# Reshaping an antibody against a DUF1843 protein

The starting design is an antibody Fv modelled against a largely helical surface of a DUF1843 domain-containing protein from a Verrucomicrobiales bacterium.

Starting design: VH: QVQLVQSGAEVKKPGSSVKVSCKASGYTLNFYTIEWVRQAPGQGLEWMGIIRPVWDTVDYNQRFKGRVTITADESTSTAYMELSSLRSEDTAVYYCARSDIGETDAQHLWGQGTLVTVSS VL: DIVMTQTPLSLSVTPGQPASISCRSSQSLVNSYGINRLHWYLQKPGQSPQLLIYEASNRASGVPDRFSGSGSGTDFTLKISRVEAEDVGVYYCMQNLYGLSTFGQGTKLEIK

Target: MTDSEQAALTGALQQLGVPANKAHDMAAQLDKRAHQLAEQDGRTHQDALLHLLQLMKTAHDERQQS

Structure prediction before any mutation:
């Protein structure tokens, strides 16, 4: 993951409610989790990453509706 | 293989506190939530609360507000539930349960349970 | 609060016969993405609960295909096409809409 990609992912995570002081490290962990899922499920790393971001968005939005 | 291993059974006096631990063995990443559920003898499951380390948030069942504290230590992959001002009706098996972001949004791994007995 | 009501609270089934358990919620469990936030668990005697069905109809990993879930909104059903001796225990529905969870009362399944 390039520095530019990590910065973009960090910003996306903050938009999904991840605290600013955790978002940079969480971006690296999300990338690692996406790699794990891609191997597990036989999908590309990008597809796994987008799937994870969608799941986090869903969870974030649900908590905002209560 | 990921397992949740809880601390051992406890016998407590009314008015005291208990702190139950829940350690993930084989845990590799921080993209999980931990929930706590209890079961009094012969009774159903009662949800107590959730910690979400990714978002650094905790939510509680309002029934327990003020008596339950849920924390996590990400460096040791361990979650904790502390219940204060214990009463005899708090006698129950306490479970931790975990859900994975990317697998299911429901609890798919459960600890073995911790019996807490509150008696005078 | 979202109230979860299971029926029946107890059932006794001849091995090989089907079983059906109903779960009703006090409000719709469909989130803004169209997903039913309703899940089914089995607690076998002396064991921790285990996930059977998530999001109304998806079988969890390792769950036999004789288990199926259906329903949407406020009314949900768990079916076992052919009950086996290992299926004895207490079945719970659980909702986690809005990130807060509520369990049903449980349905005890016995073999007769």
């Amino acid at each position: 993951m390039t520095d530019s990609e990590q910065a973009a992912l960090t910003g996306a995570l903050q938009q999904l409610g991840v605290p600013a002081n955790k978002a940079h490290d969480m971006a690296a962990q999300l990338d690692k989790r996406a790699h794990q899922l891609a191997e597990q499920d036989g999908r590309t790393h990008q597809d796994a990453l987008l799937h994870l971001l969608q799941l986090m968005k869903t969870a974030h939005d649900e908590r905002q509706q209560s | 293989q990921v397992q949740l291993v809880q601390s051992g059974a406890e016998v407590k006096k009314p008015g005291s506190s208990v702190k139950v631990s829940c350690k993930a063995s084989g845990y590799t990443l921080n993209f999980y939530t931990i929930e706590w559920v209890r079961q009094a003898p012969g009774q159903g499951l009662e949800w107590m609360g959730i910690i979400r380390p990714v978002w650094d948030t905790v939510d509680y069942n309002q029934r327990f507000k003020g008596r339950v504290t849920i924390t996590a230590d990400e460096s040791t992959s361990t979650a904790y539930m502390e219940l204060s001002s214990l009463r005899s009706e708090d006698t129950a098996v306490y479970y931790c349960a975990r859900s994975d972001i990317g697998e299911t949004d429901a609890q798919h791994l459960w600890g073995q349970g911790t019996l807490v007995t509150v008696s005078s | 609060d979202i109230v979860m009501t299971q029926t029946p609270l107890s059932l006794s089934v001849t091995p090989g016969q089907p079983a059906s358990i109903s779960c009703r919620s006090s409000q719709s469990l469909v989130n803004s993405y169209g997903i039913n936030r309703l899940h089914w668990y089995l607690q076998k005697p002396g064991q921790s609960p285990q996930l059977l069905i998530y999001e109304a109809s998806n079988r969890a990993s390792g769950v036999p295909d004789r288990f199926s879930g259906s329903g949407s909104g406020t009314d949900f059903t768990l079916k076992i096409s052919r009950v086996e001796a290992e299926d004895v225990g207490v079945y719970y529905c659980m909702q986690n809409l809005y990130g807060l969870s509520t369990f049903g009362q449980g349905t005890k399944l016995e073999i007769k």

Binder residues carry HC (heavy chain) or LC (light chain), and unprefixed residues belong to the target. Numbering is sequential along each chain.

HC Phe31 and HC Trp55 rest on nonpolar surface around Met56, while HC Glu74 and HC Glu103 pair with Lys22 and Arg33, respectively. CDR-L1 meets the stretch from Lys57 to Gln65. All structures and binding effects here come from computation, not experiment. Each mutant is built on, and compared with, the working design, the best so far.

## 1. HC p.Gly102Leu

HC Gly102, in CDR-H3, only grazes Arg33, Leu37, Leu52 and Leu55. Is there any binding benefit from leucine?

Result: Yes, a predicted benefit, and this becomes the working design. Leucine nestles against Leu30, Arg33, Leu52 and Met56, probably filling hydrophobic space that glycine leaves empty. HC Asp100 also gains a salt bridge to Arg33.

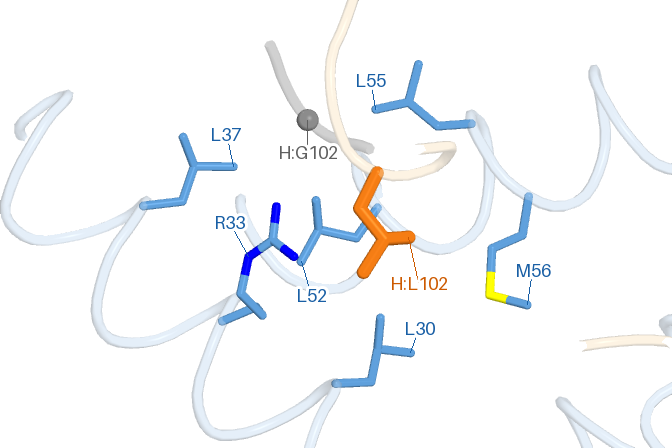
HC p.Gly102Leu, old residue gray and new orange, with target Leu30, Arg33, Leu52 and Met56 in blue. Each close-up shows one of several predicted models, with close polar atoms joined by dashes; the discussion ignores those that don't recur across predictions.

## 2. HC p.Trp55Thr + LC p.Leu100Asn

HC Trp55, in CDR-H2, hydrogen-bonds to the Leu16 backbone and touches Gly17, Ala59, His60 and Arg63. LC Leu100, in CDR-L3, has no lasting contact. Does this pair improve affinity?

Result: No, predicted affinity is far poorer. The mutant cannot be placed reliably, so its contacts are unknown. Losing the broad tryptophan ring is a plausible cause, though neither mutation is tested alone.

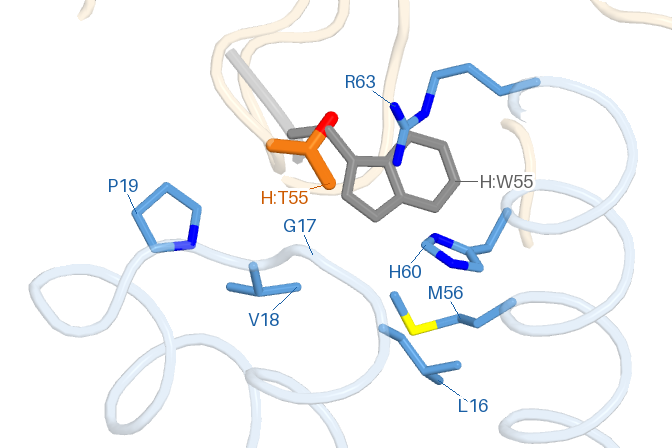
HC p.Trp55Thr with target Leu16, Gly17, His60 and Arg63.

## 3. HC p.Phe31Met + HC p.Leu102Met

HC Phe31, in CDR-H1, lies against Met26, Gln29, Leu30 and Met56; HC Leu102 meets Leu30, Arg33, Leu52 and Met56. Do methionines weaken or strengthen binding?

Result: They greatly weaken predicted binding. HC Met31 retains only Met26, and HC Met102 only Leu52 and Met56. Flexible chains seem to fill this patch less well.

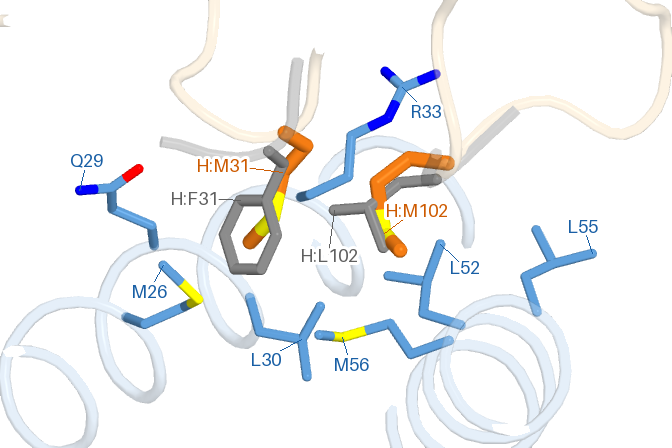
HC p.Phe31Met + HC p.Leu102Met with target Met26, Leu30, Leu52 and Met56.

## 4. HC p.Phe31Tyr + HC p.Glu103Asp

HC Phe31 covers the patch around Leu30, and HC Glu103, in CDR-H3, pairs with Arg33. Is there any benefit from an added hydroxyl and a shorter acid?

Result: None; together they are a large predicted liability. Tyrosine hydrogen-bonds to the Met26 backbone but loses Gln29. Arg33 loses its contacts with HC positions 100, 102 and 103, which may outweigh the new bond.

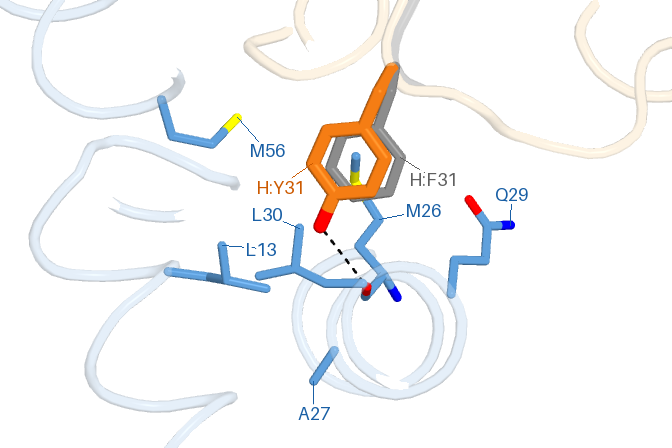
HC p.Phe31Tyr with target Met26, Gln29, Leu30 and Met56.

## 5. HC p.Glu103Asp + HC p.Asp105Tyr

HC Glu103 bridges to Arg33, while nearby HC Asp105 has no consistent target partner. Does this pair give better affinity than the working design has?

Result: Yes, computed affinity is better, and both mutations are kept. HC Tyr105 rests on Ala59, HC Asp103 gives up the bridge, and HC Thr57 replaces HC Trp55 against Arg63. The added aromatic packing may explain the gain. Since HC Asp103 is tolerated here, suspicion in mutant 4 falls on HC Tyr31, without proof.

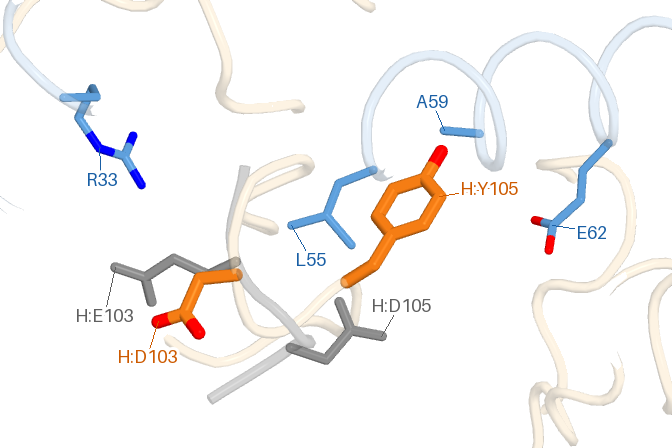
HC p.Glu103Asp + HC p.Asp105Tyr with target Arg33, Leu55 and Ala59.

## 6. HC p.His108Asp

HC His108, in CDR-H3, makes no sustained target contact. Does aspartate weaken or strengthen binding?

Result: It strengthens modelled binding and joins the working design. Aspartate has no stable target partner either. Elsewhere, LC Tyr33 gains a hydrogen bond to Lys57 and HC Arg52 stops packing against Arg63, but the contacts offer no direct explanation.

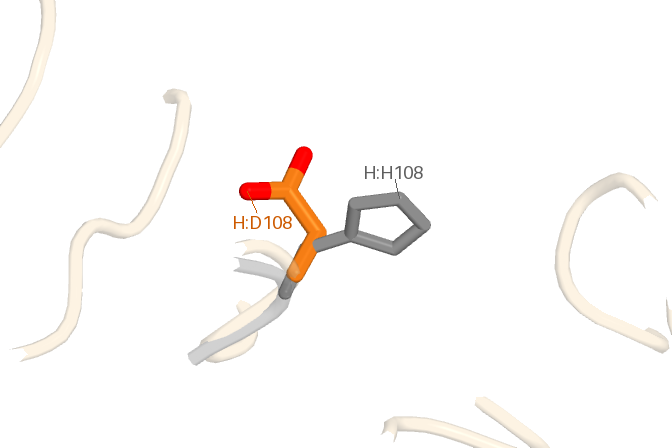
HC p.His108Asp, with no target residue near enough to draw.

## 7. LC p.Asn31His

LC Asn31, in CDR-L1, touches and hydrogen-bonds to Glu62. Does histidine bring any benefit?

Result: No predicted benefit and no harm, so asparagine stays. Histidine touches Glu62 without the hydrogen bond, suggesting that bond is dispensable.

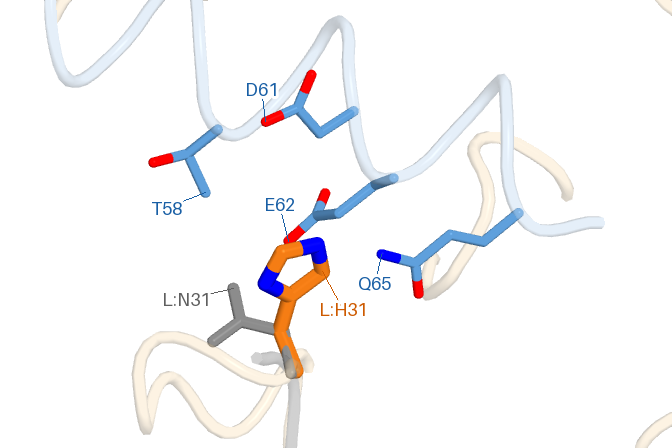
LC p.Asn31His with target Thr58, Asp61, Glu62 and Gln65.

## 8. LC p.Arg37Asp

LC Arg37, in CDR-L1, lies against Glu62 in a salt bridge. Does aspartate give better affinity?

Result: No, predicted affinity is poorer. An acid now sits near Glu62, probably turning attraction into repulsion, and LC Tyr33 loses its bond to Lys57.

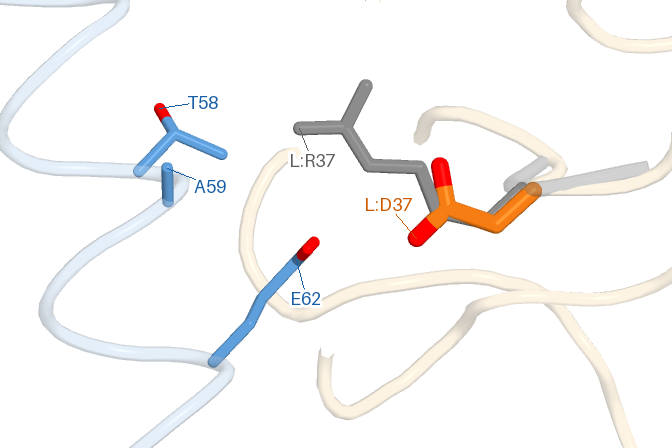
LC p.Arg37Asp with target Thr58, Ala59 and Glu62.

## 9. HC p.Asp59Gln

HC Asp59, in CDR-H2, forms a salt bridge with Arg63. Does glutamine weaken or strengthen binding?

Result: Neither; computed binding is steady, and aspartate stays. Glutamine merely brushes Arg63 and Ser66. HC Arg52 and HC Trp55 replace HC Thr57 against Arg63, perhaps offsetting the lost bridge.

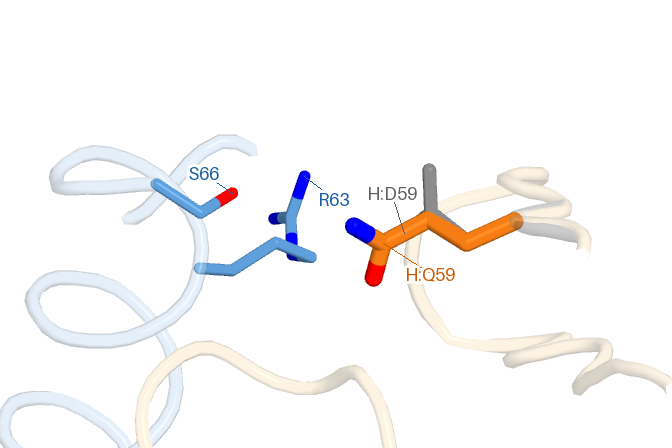
HC p.Asp59Gln with target Arg63 and Ser66.

## 10. HC p.Asp100Leu + LC p.Tyr98Gly

HC Asp100, in CDR-H3, pairs with Arg33, and LC Tyr98, in CDR-L3, leans on Gln65. Is there any benefit from replacing both?

Result: None; the predicted penalty is large. Leucine finds no lasting partner, and glycine only skims Glu62, Arg63 and Ser66. The lost bridge, the lost ring or both could be responsible.

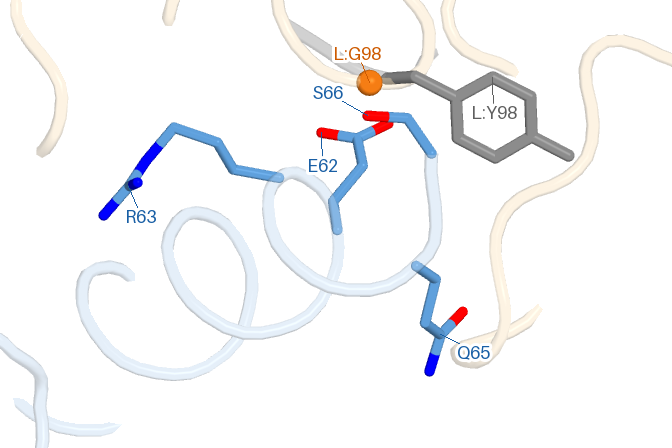
LC p.Tyr98Gly with target Glu62, Arg63, Gln65 and Ser66.

## 11. HC p.Asp100Glu

HC Asp100 reaches Arg33 with a short acidic side chain. Does a longer one improve affinity?

Result: No, modelled affinity is poorer. The bridge survives, but HC Asn30, HC Trp55 and HC Asp56 lose packing against Met26, Met56 and Lys22, respectively. The extra length may shift how the binder sits.

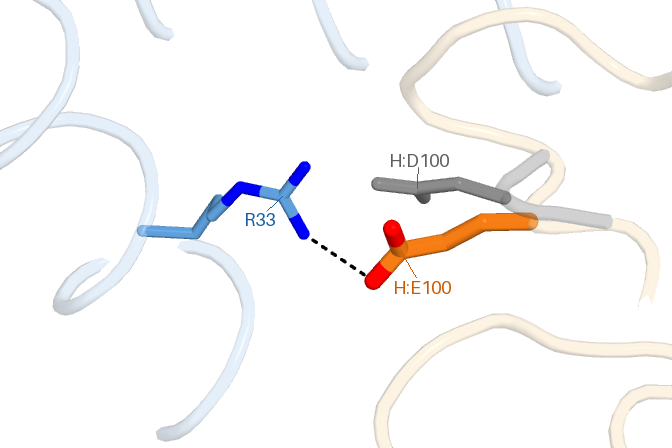
HC p.Asp100Glu with target Arg33.

## 12. LC p.Arg37Lys

LC Arg37 pairs with Glu62. Does lysine weaken or strengthen binding?

Result: Neither; predicted binding holds, and arginine stays. Lysine preserves the packing and the bridge. Alongside mutant 8, this suggests positive charge matters more than exact shape.

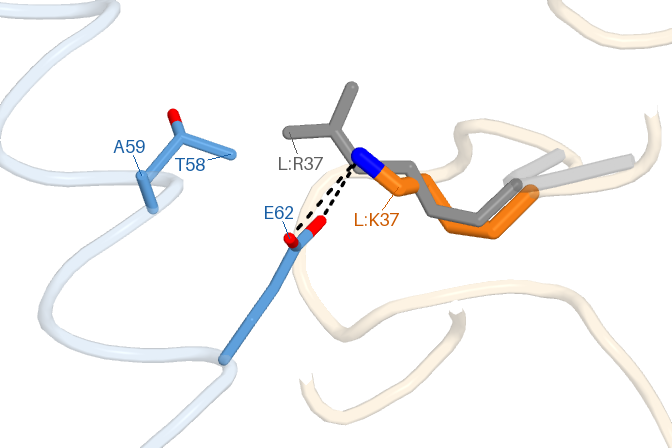
LC p.Arg37Lys with target Thr58, Ala59 and Glu62.

## 13. LC p.Tyr33Trp

LC Tyr33, in CDR-L1, rests on Thr58 and hydrogen-bonds to Lys57 and Asp61. Is there any benefit from tryptophan?

Result: Neither benefit nor harm is predicted, so tyrosine stays. Tryptophan keeps Thr58 but drops the hydrogen bonds, so ring packing may be enough here.

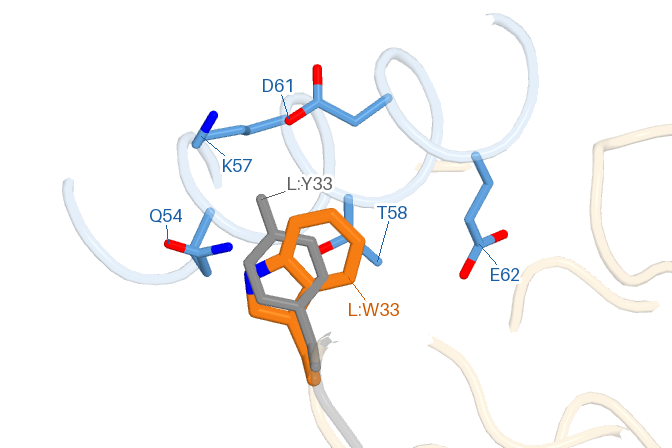
LC p.Tyr33Trp with target Lys57, Thr58 and Asp61.

## 14. HC p.Arg52Asp + HC p.Leu102Phe

HC Arg52, in CDR-H2, sits near the similarly charged Arg63; HC Leu102 touches Leu30, Arg33, Leu52 and Met56. Does this pair give better affinity?

Result: No, computed affinity is far poorer. Aspartate bridges to Arg63 and phenylalanine keeps leucine's partners. The cost may lie elsewhere, as HC Asn30, HC Trp55 and HC Thr57 all lose some packing.

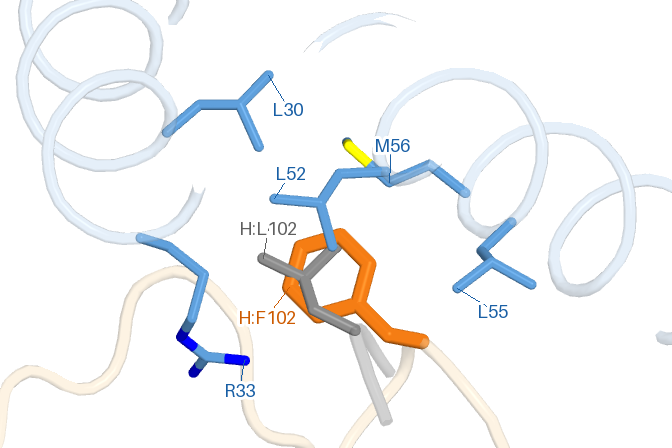
HC p.Leu102Phe with target Leu30, Arg33, Leu52 and Met56.

## 15. HC p.Thr57Glu

HC Thr57, in CDR-H2, lies against Arg63. Does glutamate weaken or strengthen binding?

Result: Neither; modelled binding is steady, and threonine stays. Glutamate keeps the contact and adds a salt bridge, whose value may be cancelled by the cost of shedding water.

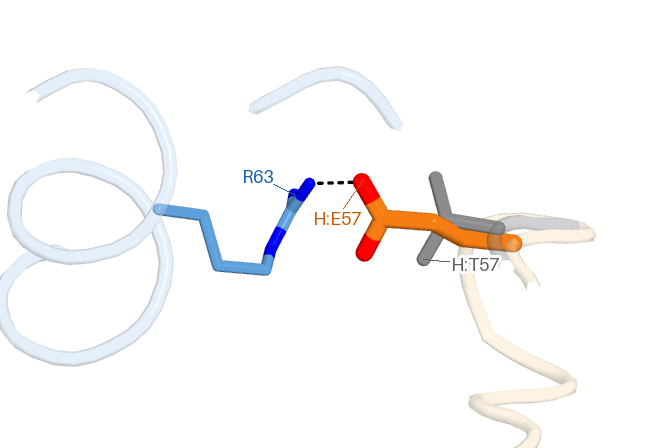
HC p.Thr57Glu with target Arg63.

## 16. HC p.Arg52Asp

HC Arg52 holds a positive charge near Arg63. Is there any benefit from reversing that charge alone?

Result: None; it is a large predicted liability, despite a new salt bridge to Arg63 and a hydrogen bond there from HC Tyr105. HC Trp55 loses Val18 and Met56, and HC Thr57 loses Arg63, so the binder's arginine may help position CDR-H2. This mutation could account for mutant 14, leaving the effect of HC Phe102 unknown.

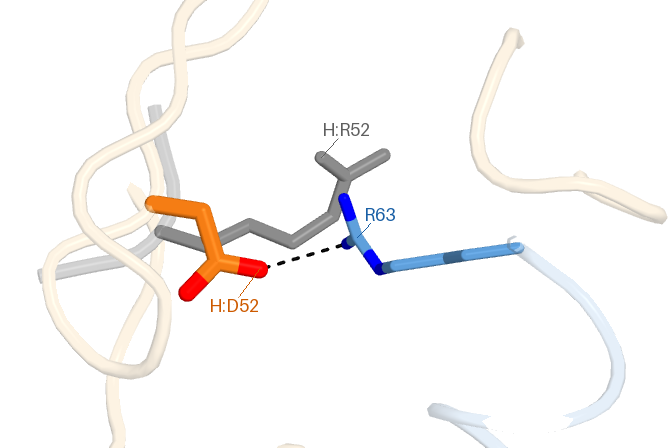
HC p.Arg52Asp with target Arg63.

## 17. HC p.Asn30Ser + HC p.Thr57Ser

HC Asn30, in CDR-H1, touches Met26, and HC Thr57 touches Arg63. Do serines give better affinity?

Result: No, predicted affinity is about equal, and neither is kept. HC Ser30 hydrogen-bonds to Gln29 and HC Ser57 to Arg63, apparently an even trade for the packing.

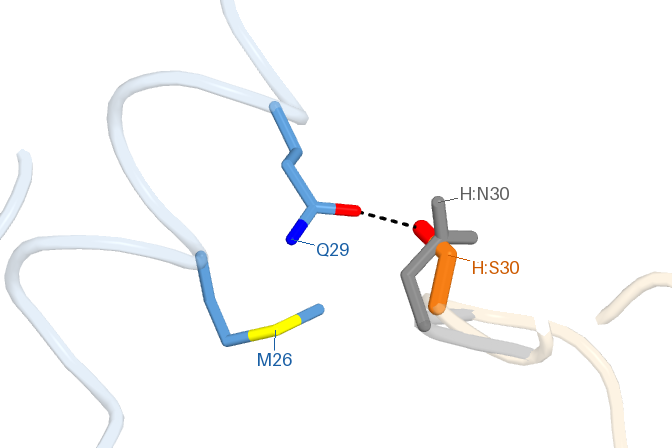
HC p.Asn30Ser with target Met26 and Gln29.

## What does this target want from a binder?

The best design carries HC p.Gly102Leu + HC p.Glu103Asp + HC p.Asp105Tyr + HC p.His108Asp, all in CDR-H3. It is predicted to bind far better than the start, with a confidently modelled interface.

Final design: VH: QVQLVQSGAEVKKPGSSVKVSCKASGYTLNFYTIEWVRQAPGQGLEWMGIIRPVWDTVDYNQRFKGRVTITADESTSTAYMELSSLRSEDTAVYYCARSDILDTYAQDLWGQGTLVTVSS VL: DIVMTQTPLSLSVTPGQPASISCRSSQSLVNSYGINRLHWYLQKPGQSPQLLIYEASNRASGVPDRFSGSGSGTDFTLKISRVEAEDVGVYYCMQNLYGLSTFGQGTKLEIK

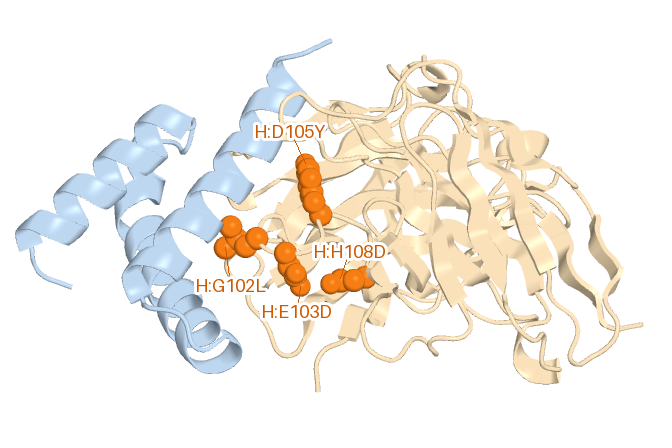
The final complex, target pale blue and binder pale orange, with side chains that differ from the start as orange spheres.

The predictions favor hydrophobic cover around Leu30, Leu52 and Met56, most clearly from HC Leu102. Paired mutations also point to HC Phe31 and HC Trp55 around this patch, and to HC Tyr105 on Ala59. Among charges, they favor a short acid at HC 100 facing Arg33, arginine or lysine at LC 37 facing Glu62, and, for unclear reasons, aspartate at HC 108. LC 33 accepts tyrosine or tryptophan.

The predictions argue against lengthening HC Asp100 or placing aspartate at LC 37 or HC 52. Extra salt bridges to Arg63 bring no computed gain, so preserving the surrounding packing appears more valuable than adding polar contacts.